# Stepwise mutation of a minibinder against a GTP pyrophosphokinase

The target was a GTP pyrophosphokinase from Lachnospiraceae.

Target sequence: MELDESKVKLAHEMAKKAHEGQLDKAGKDYIGHPEYVASLFETPKEKIIALLHDTLEDTDLSPECIKKEFGEQVLEAVVVLTKRKGEEYFSYIERVKAHPLARRIKIADLNHNIQIERLAHPEKRDYQRRKKYQEALRRLL

Starting binder sequence: MSEEQKSNLEFLKKIGFPIPKEAEEDPEAFEEYKEKLKEALEEFKKMSDDEGSKKIYEYIIKRISQ

The two are predicted to dock like this:
Amino acid sequence: MELDESKVKLAHEMAKKAHEGQLDKAGKDYIGHPEYVASLFETPKEKIIALLHDTLEDTDLSPECIKKEFGEQVLEAVVVLTKRKGEEYFSYIERVKAHPLARRIKIADLNHNIQIERLAHPEKRDYQRRKKYQEALRRLL
Amino acid sequence: MSEEQKSNLEFLKKIGFPIPKEAEEDPEAFEEYKEKLKEALEEFKKMSDDEGSKKIYEYIIKRISQ
């Protein structure tokens, strides 16, 4: 499947619709996170994966829809990026590490997530979560 | 291995399922592994209260059944 900027626009609109009404920990529209991660990549494929990377976990967007519009390689990466129920977090990170495309997206995702200074009032659990993400990043790098 | 079996094997490896060496090398062993995996995924789907996991498991089952 050939992926271009029109497909990036489509993925963006699909992600915006899927995350509609969701807020991040700073109280801003959740779509800002996938948009930020996507902005760090140059290729359409990577941008599309970044835009969609939380949609199987956090929204009702279907795997079939992702495959239909963007192909199986995009779907595979999003499936890999989605933590499975009951999976130990660092086992999940090792599984992501084994998939080169998902690995690159996860590194960018973690680099955004460790910026807890975006929160007005960071709590102890925000610092503990950053510590976990920093270790995950160390394993991926 | 048939083209369908090769496609299913590659898909499962890419999404992070461990494939026993015997199943990777022997078409009959792969079919046995695949059927056991499908049964396990059906059980996980029935037991899960997480809609994200359910739709992913359902997709995987359909994908390797073709």
């Amino acid at each position: 499947m050939e992926l271009d900027e029109s497909k990036v626009k489509l993925a963006h609109e699909m992600a915006k619709k899927a995350h509609e009404g969701q807020l991040d920990k700073a109280g801003k529209d959740y779509i800002g996170h996938p948009e930020y991660v996507a902005s760090l990549f140059e290729t359409p494929k990577e941008k599309i994966i970044a835009l969609l990377h939380d949609t199987l976990e956090d929204t009702d967007l279907s795997p079939e829809c992702i495959k239909k519009e963007f192909g199986e390689q995009v779907l595979e990466a999003v499936v890999v990026l989605t933590k499975r129920k009951g999976e130990e977090y660092f086992s999940y990170i090792e599984r992501v590490k084994a998939h080169p495309l998902a690995r690159r997206i996860k590194i960018a995702d973690l680099n955004h997530n460790i910026q807890i200074e975006r929160l007005a009032h960071p709590e102890k659990r925000d610092y503990q979560r950053r510590k976990k993400y920093q270790e995950a990043l160390r394993r991926l790098l | 291995m048939s083209e369908e079996q090769k496609s299913n094997l590659e898909f499962l490896k890419k999404i992070g399922f461990p494939i026993p060496k015997e199943a990777e090398e022997d078409p009959e062993a792969f079919e046995e592994y695949k059927e056991k995996l499908k049964e396990a995924l059906e059980e996980f789907k029935k037991m899960s209260d997480d809609e994200g996991s359910k739709k992913i498991y359902e997709y995987i089952i359909k994908r390797i059944s073709q």

All structures and effects described here were predicted by computation, and none was measured in an experiment.

## Step 1: K14N

K14N, in helix 1 of the binder, gave a large predicted gain over the starting design. The lysine had only rested against target E76, whereas the asparagine kept that contact and added a hydrogen bond. Its short amide side chain probably suited the carboxylate better than the long, flexible lysine, although binder I15 lost its contact with target V80. This variant became the template, the best design so far, on which further mutations were made and judged.

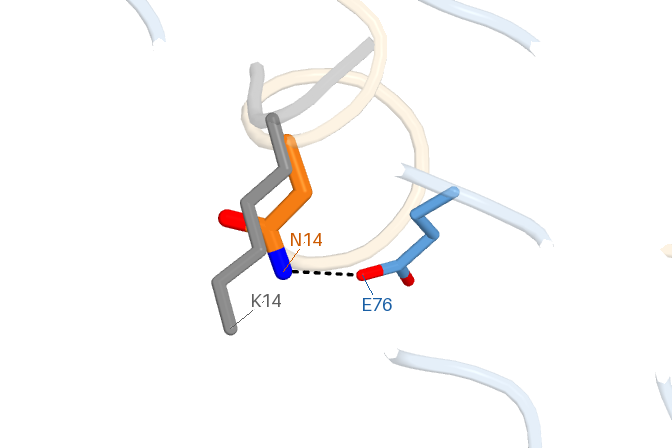
K14N beside target E76, with the old side chain in gray, the new one in orange and target residues in blue. These views use one predicted model apiece and draw its polar contacts as dashes; some don't hold up in repeat predictions, and the text doesn't count them.

## Step 2: K55G

With K55G, in helix 4, the binder was less likely to bind, by the model. The lysine had hydrogen-bonded to the backbone of target L56, T59 and L61 while lying against L56 and P63. Glycine merely grazed P63. Backbone carbonyls are good partners for a lysine's ammonium group, and losing these bonds probably caused the decline. The template kept K55.

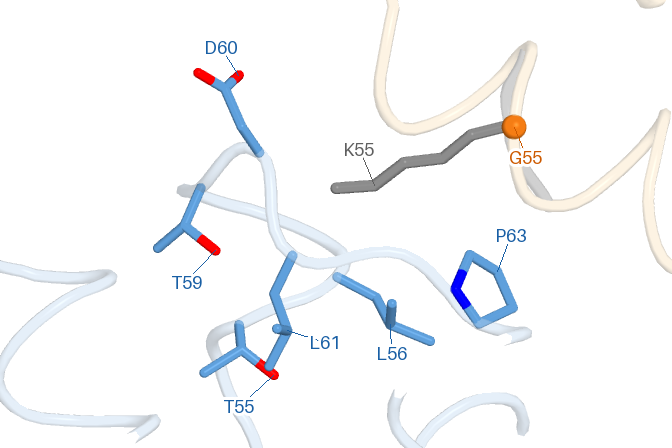
K55G with target T55, L56, T59, D60, L61 and P63.

## Step 3: K55H

K55H produced a predicted loss. Histidine rested on target P63 but made none of the lysine's backbone hydrogen bonds, presumably because its shorter, stiffer side chain could not place a donor there. Elsewhere, binder Y59 gained a hydrogen bond to target E72, and binder D49 lost its salt bridge with target K85. The mutation was not kept.

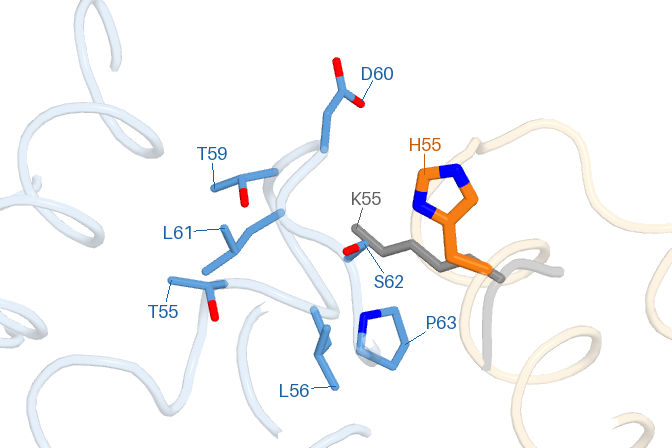
K55H with target T55, L56, T59, D60, L61, S62 and P63.

## Step 4: G16E

The G16E variant, altered in the loop after helix 1, was expected to be a much weaker binder. The glycine had lain just within reach of target R84 and R95. A glutamate might seem a good match for these arginines, but the variant could not be placed on the target with confidence, so its contacts were unknown. The loop may have needed the small size or backbone freedom of glycine. The template was unchanged.

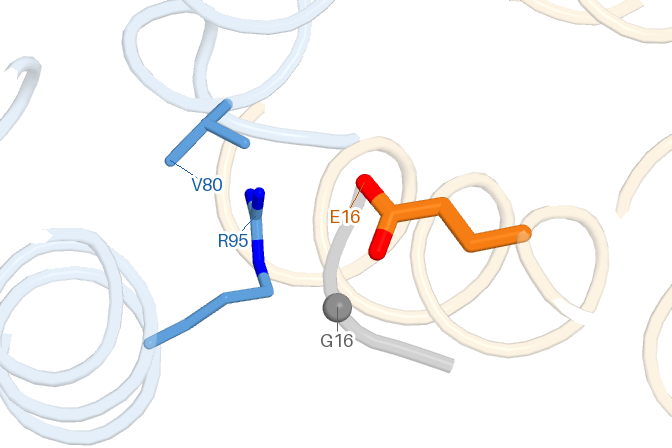
G16E overlaid on the template's pose, with target V80 and R95.

## Step 5: K55Y

A large predicted loss followed K55Y in helix 4. The tyrosine lay against target S62 and P63, and binder Y59 picked up a hydrogen bond to target E72, but the lysine's bonds to the target backbone were gone. Aromatic contact with the proline was apparently no substitute for them, and the variant was dropped.

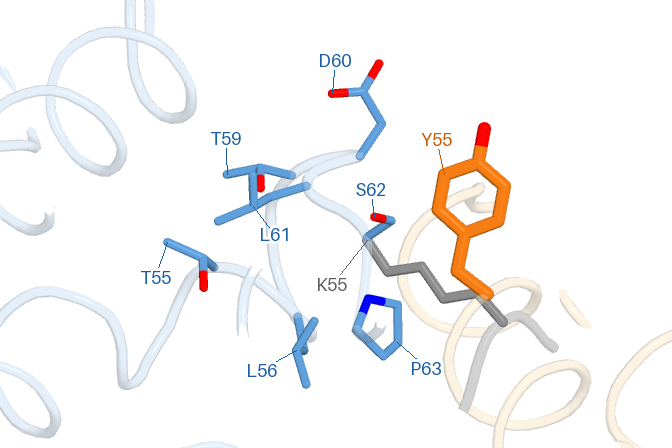
K55Y with target T55, L56, T59, D60, L61, S62 and P63.

## Step 6: G16D

G16D made the binder much less likely to bind, by the model. As with glutamate, no reliable arrangement of the complex emerged, so contacts could not explain the result. Neither acid profited from target R84 and R95 near the original glycine, which suggested that space or loop shape mattered more than charge pairing. Only acidic replacements were tried, however. G16 stayed in the template.

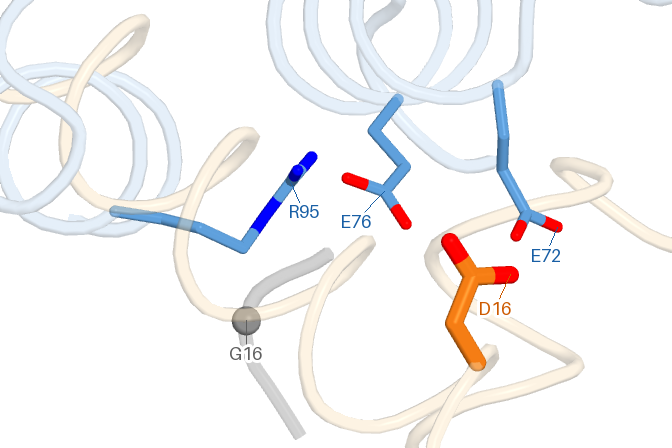
G16D overlaid on the template's pose, with target E72, E76 and R95.

## Step 7: F11R

For F11R, in helix 1, the result was a large predicted loss. The phenylalanine had lain against target E72 and E76. Arginine could in principle pair with either, yet the position of this variant on the target was too uncertain to show any contacts. The ring may have supplied a flat packing surface or helped to hold the binder's fold. The mutation was discarded.

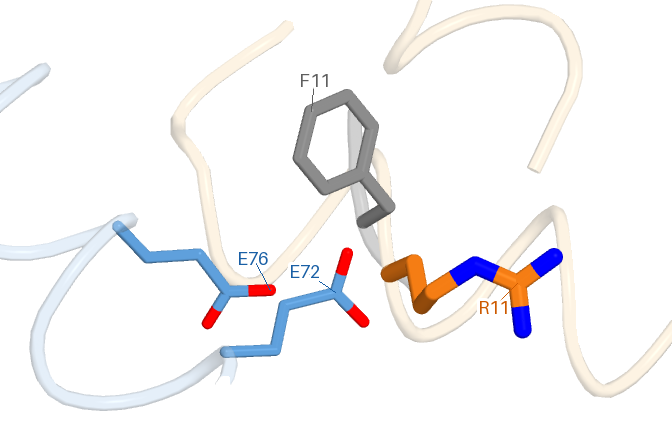
F11R overlaid on the template's pose, with target E72 and E76.

## Step 8: E51K

E51K, near the start of helix 4, was expected to yield a stronger binder. The glutamate had made no lasting contact with the target, whereas the lysine formed a salt bridge with D60 in a target loop. Neighboring binder D50 also came to rest against target K85. Reversing the charge near an acidic residue plausibly turned an unhelpful position into an attractive one. The mutation joined K14N in the template.

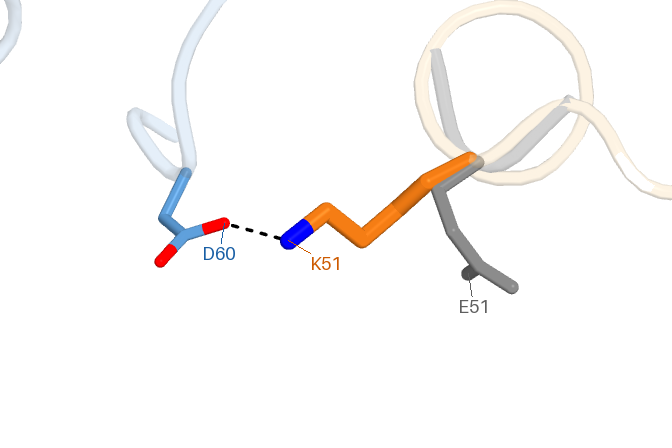
E51K with target D60.

## Step 9: K55E

The model rated the K55E variant much less likely to bind. Glutamate could not donate the lysine's hydrogen bonds, and only brushed target residues D60 to P63. Binder K51 lost its salt bridge with target D60, and binder S53 its hydrogen bond to the backbone of target K85, although binder F11 and Y59 gained contacts with target E72. A negative charge near carbonyl oxygens and D60 probably compounded the loss of the lysine. The template retained K55.

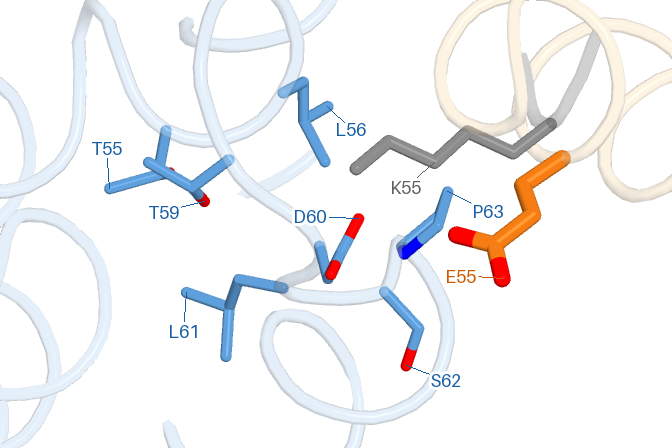
K55E with target T55, L56, T59, D60, L61, S62 and P63.

## Step 10: I15M

I15M, in helix 1, caused a large predicted loss. Like isoleucine, methionine lay against target E76 and V79, and its backbone hydrogen-bonded to target R84. The differences lay in helix 4, where binder I56 and Y59 gained contact with target V79, Y59 traded target E64 for a hydrogen bond to E72, and binder R63 no longer sat near the like charge of target K67. These shifts did not explain so large an effect, though the rigid, branched isoleucine may have fitted better. I15 was kept.

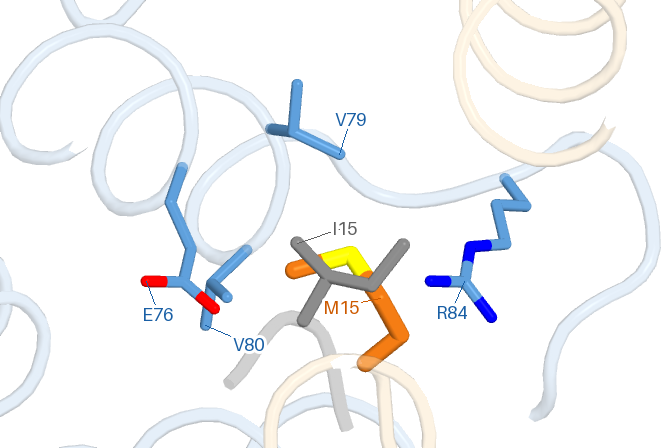
I15M with target E76, V79, V80 and R84.

## Step 11: G52A

G52A brought a predicted gain. The glycine, in helix 4, had only skimmed target L56, while the alanine settled against target E57. Binder F11 and Y57 gained contacts with target E72 and R84, respectively, although the backbone of binder I15 lost its hydrogen bond to R84. The methyl group probably filled a small gap, and alanine also favors a helix more than glycine does. The template now carried K14N, E51K and G52A.

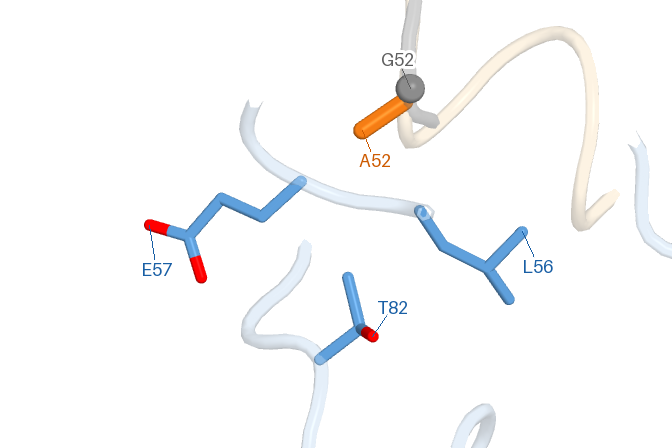
G52A with target L56, E57 and T82.

## Step 12: D49Y

The D49Y variant, changed in the loop before helix 4, was expected to be a weaker binder. The aspartate had formed a salt bridge with target K85, and the tyrosine found no stable partner. Around target R84, binder I15 regained its backbone hydrogen bond and F17 made contact, while Y57 lost contact. Removal of the charge pair was the likeliest cause, and the mutation was not carried forward.

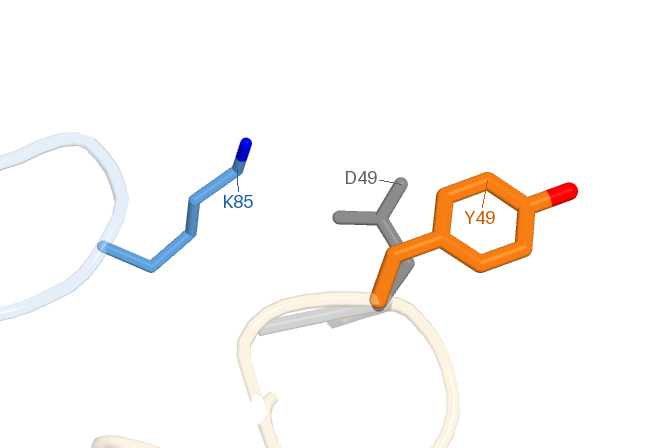
D49Y with target K85.

## Step 13: K55L

K55L led to a large predicted loss. Leucine scarcely reached target P63 and had no polar group for the backbone of target L56, T59 and L61. Binder Y57 also lost contact with target R84. As in the earlier substitutions here, the missing hydrogen bonds seemed decisive. Glycine and histidine had cost less than tyrosine, glutamate or leucine, an order the contacts did not fully explain. The template was left as it was.

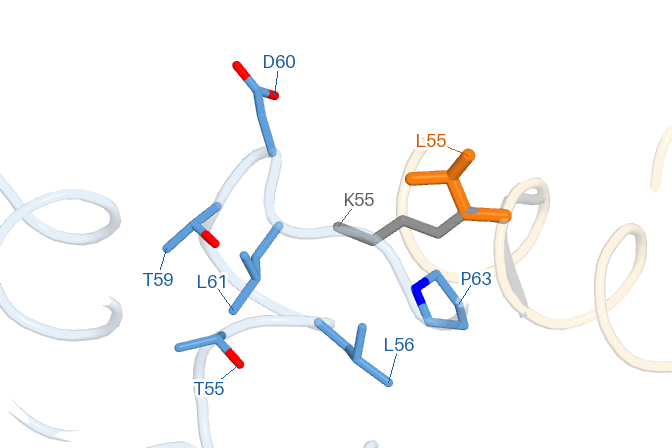
K55L with target T55, L56, T59, D60, L61 and P63.

## Step 14: Y59R

By the model, Y59R in helix 4 left the binder far less likely to bind. The tyrosine had spread across target P63, E64, K67 and L75, a patch where a ring could cover both nonpolar residues and the stems of charged ones. The arginine variant had no dependable modelled position, so any explanation was tentative. It may have covered this patch poorly or been repelled by K67. The template kept Y59.

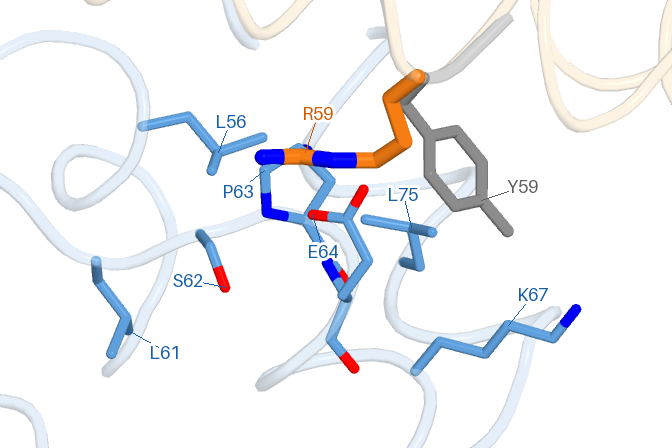
Y59R overlaid on the template's pose, with target L56, L61, S62, P63, E64, K67 and L75.

## Step 15: D50P

With D50P, in the loop before helix 4, a much weaker binder was expected. The aspartate had rested against target K85, whereas proline made no persistent contact. Binder F11 lost contact with target E72, and binder K55 lost its bond to the backbone of target L56. At target R84, binder Y57 gave way to I15 and F17. These scattered changes suggested that the rigid proline altered the approach into helix 4. The mutation was set aside.

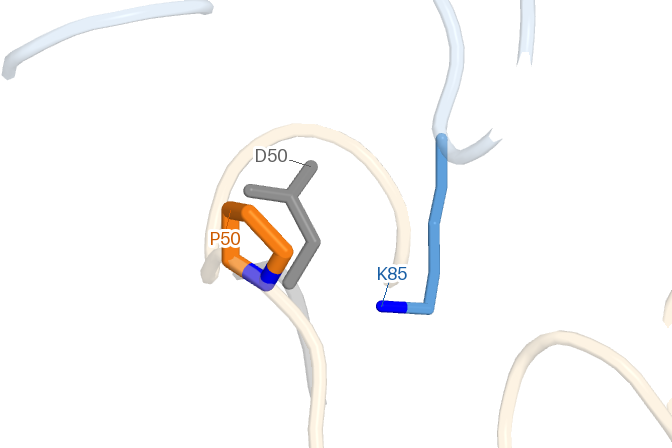
D50P with target K85.

## Step 16: A52L

The outcome of A52L, in helix 4, was a large predicted loss. Leucine touched target L56 and T82 as well as E57, the alanine's partner. However, binder S53 lost its hydrogen bond to the backbone of target K85, binder I56 lost target L56, and binder Y57 lost target R84. The site apparently had room for a methyl group, while a bulkier one displaced its neighbors. A52 was retained.

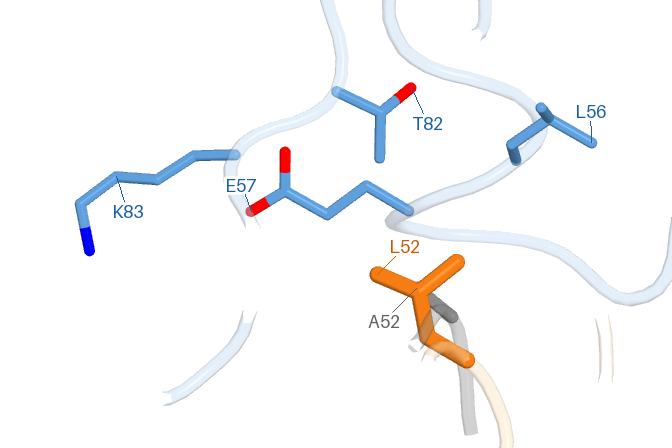
A52L with target L56, E57, T82 and K83.

## Final design and the preferences of the target

The best design combined K14N, E51K and G52A. It had a confidently modelled interface and was expected to be a much stronger binder than the starting design.

Final binder sequence: MSEEQKSNLEFLKNIGFPIPKEAEEDPEAFEEYKEKLKEALEEFKKMSDDKASKKIYEYIIKRISQ

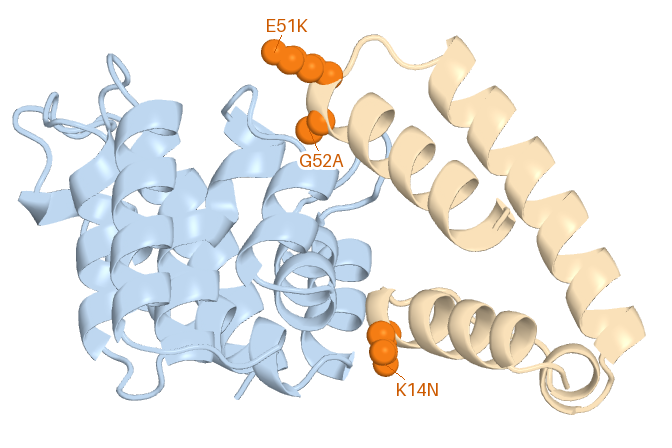
The whole final complex, with the target in pale blue, the binder in pale orange and the side chains that differ from the start as orange spheres.

On binder helix 4, the predictions favored a lysine at position 55, long enough to donate hydrogen bonds to the backbone of target L56, T59 and L61. They also favored tyrosine at 59 over target P63, E64, K67 and L75, a positive charge at 51 facing target D60, and a small alanine at 52 against target E57. Binder S53, I56, Y57 and R63 made further contacts but were never varied.

On helix 1, the predictions favored a short hydrogen-bonding amide at 14 for target E76, an aromatic ring at 11 against target E72 and E76, and a branched isoleucine at 15 against target E76 and V79. In the binder's loops, they favored glycine at 16 and aspartates at 49 and 50 beside target K85.

The changes to avoid, by the model, were any tested replacement of K55, arginine in place of F11 or Y59, acids at 16, methionine at 15, tyrosine at 49, proline at 50 and bulk at 52. An opposite charge nearby on the target was not reason enough to give up a ring or a loop glycine, and the predictions favored modest additions that left neighboring side-chain contacts largely intact.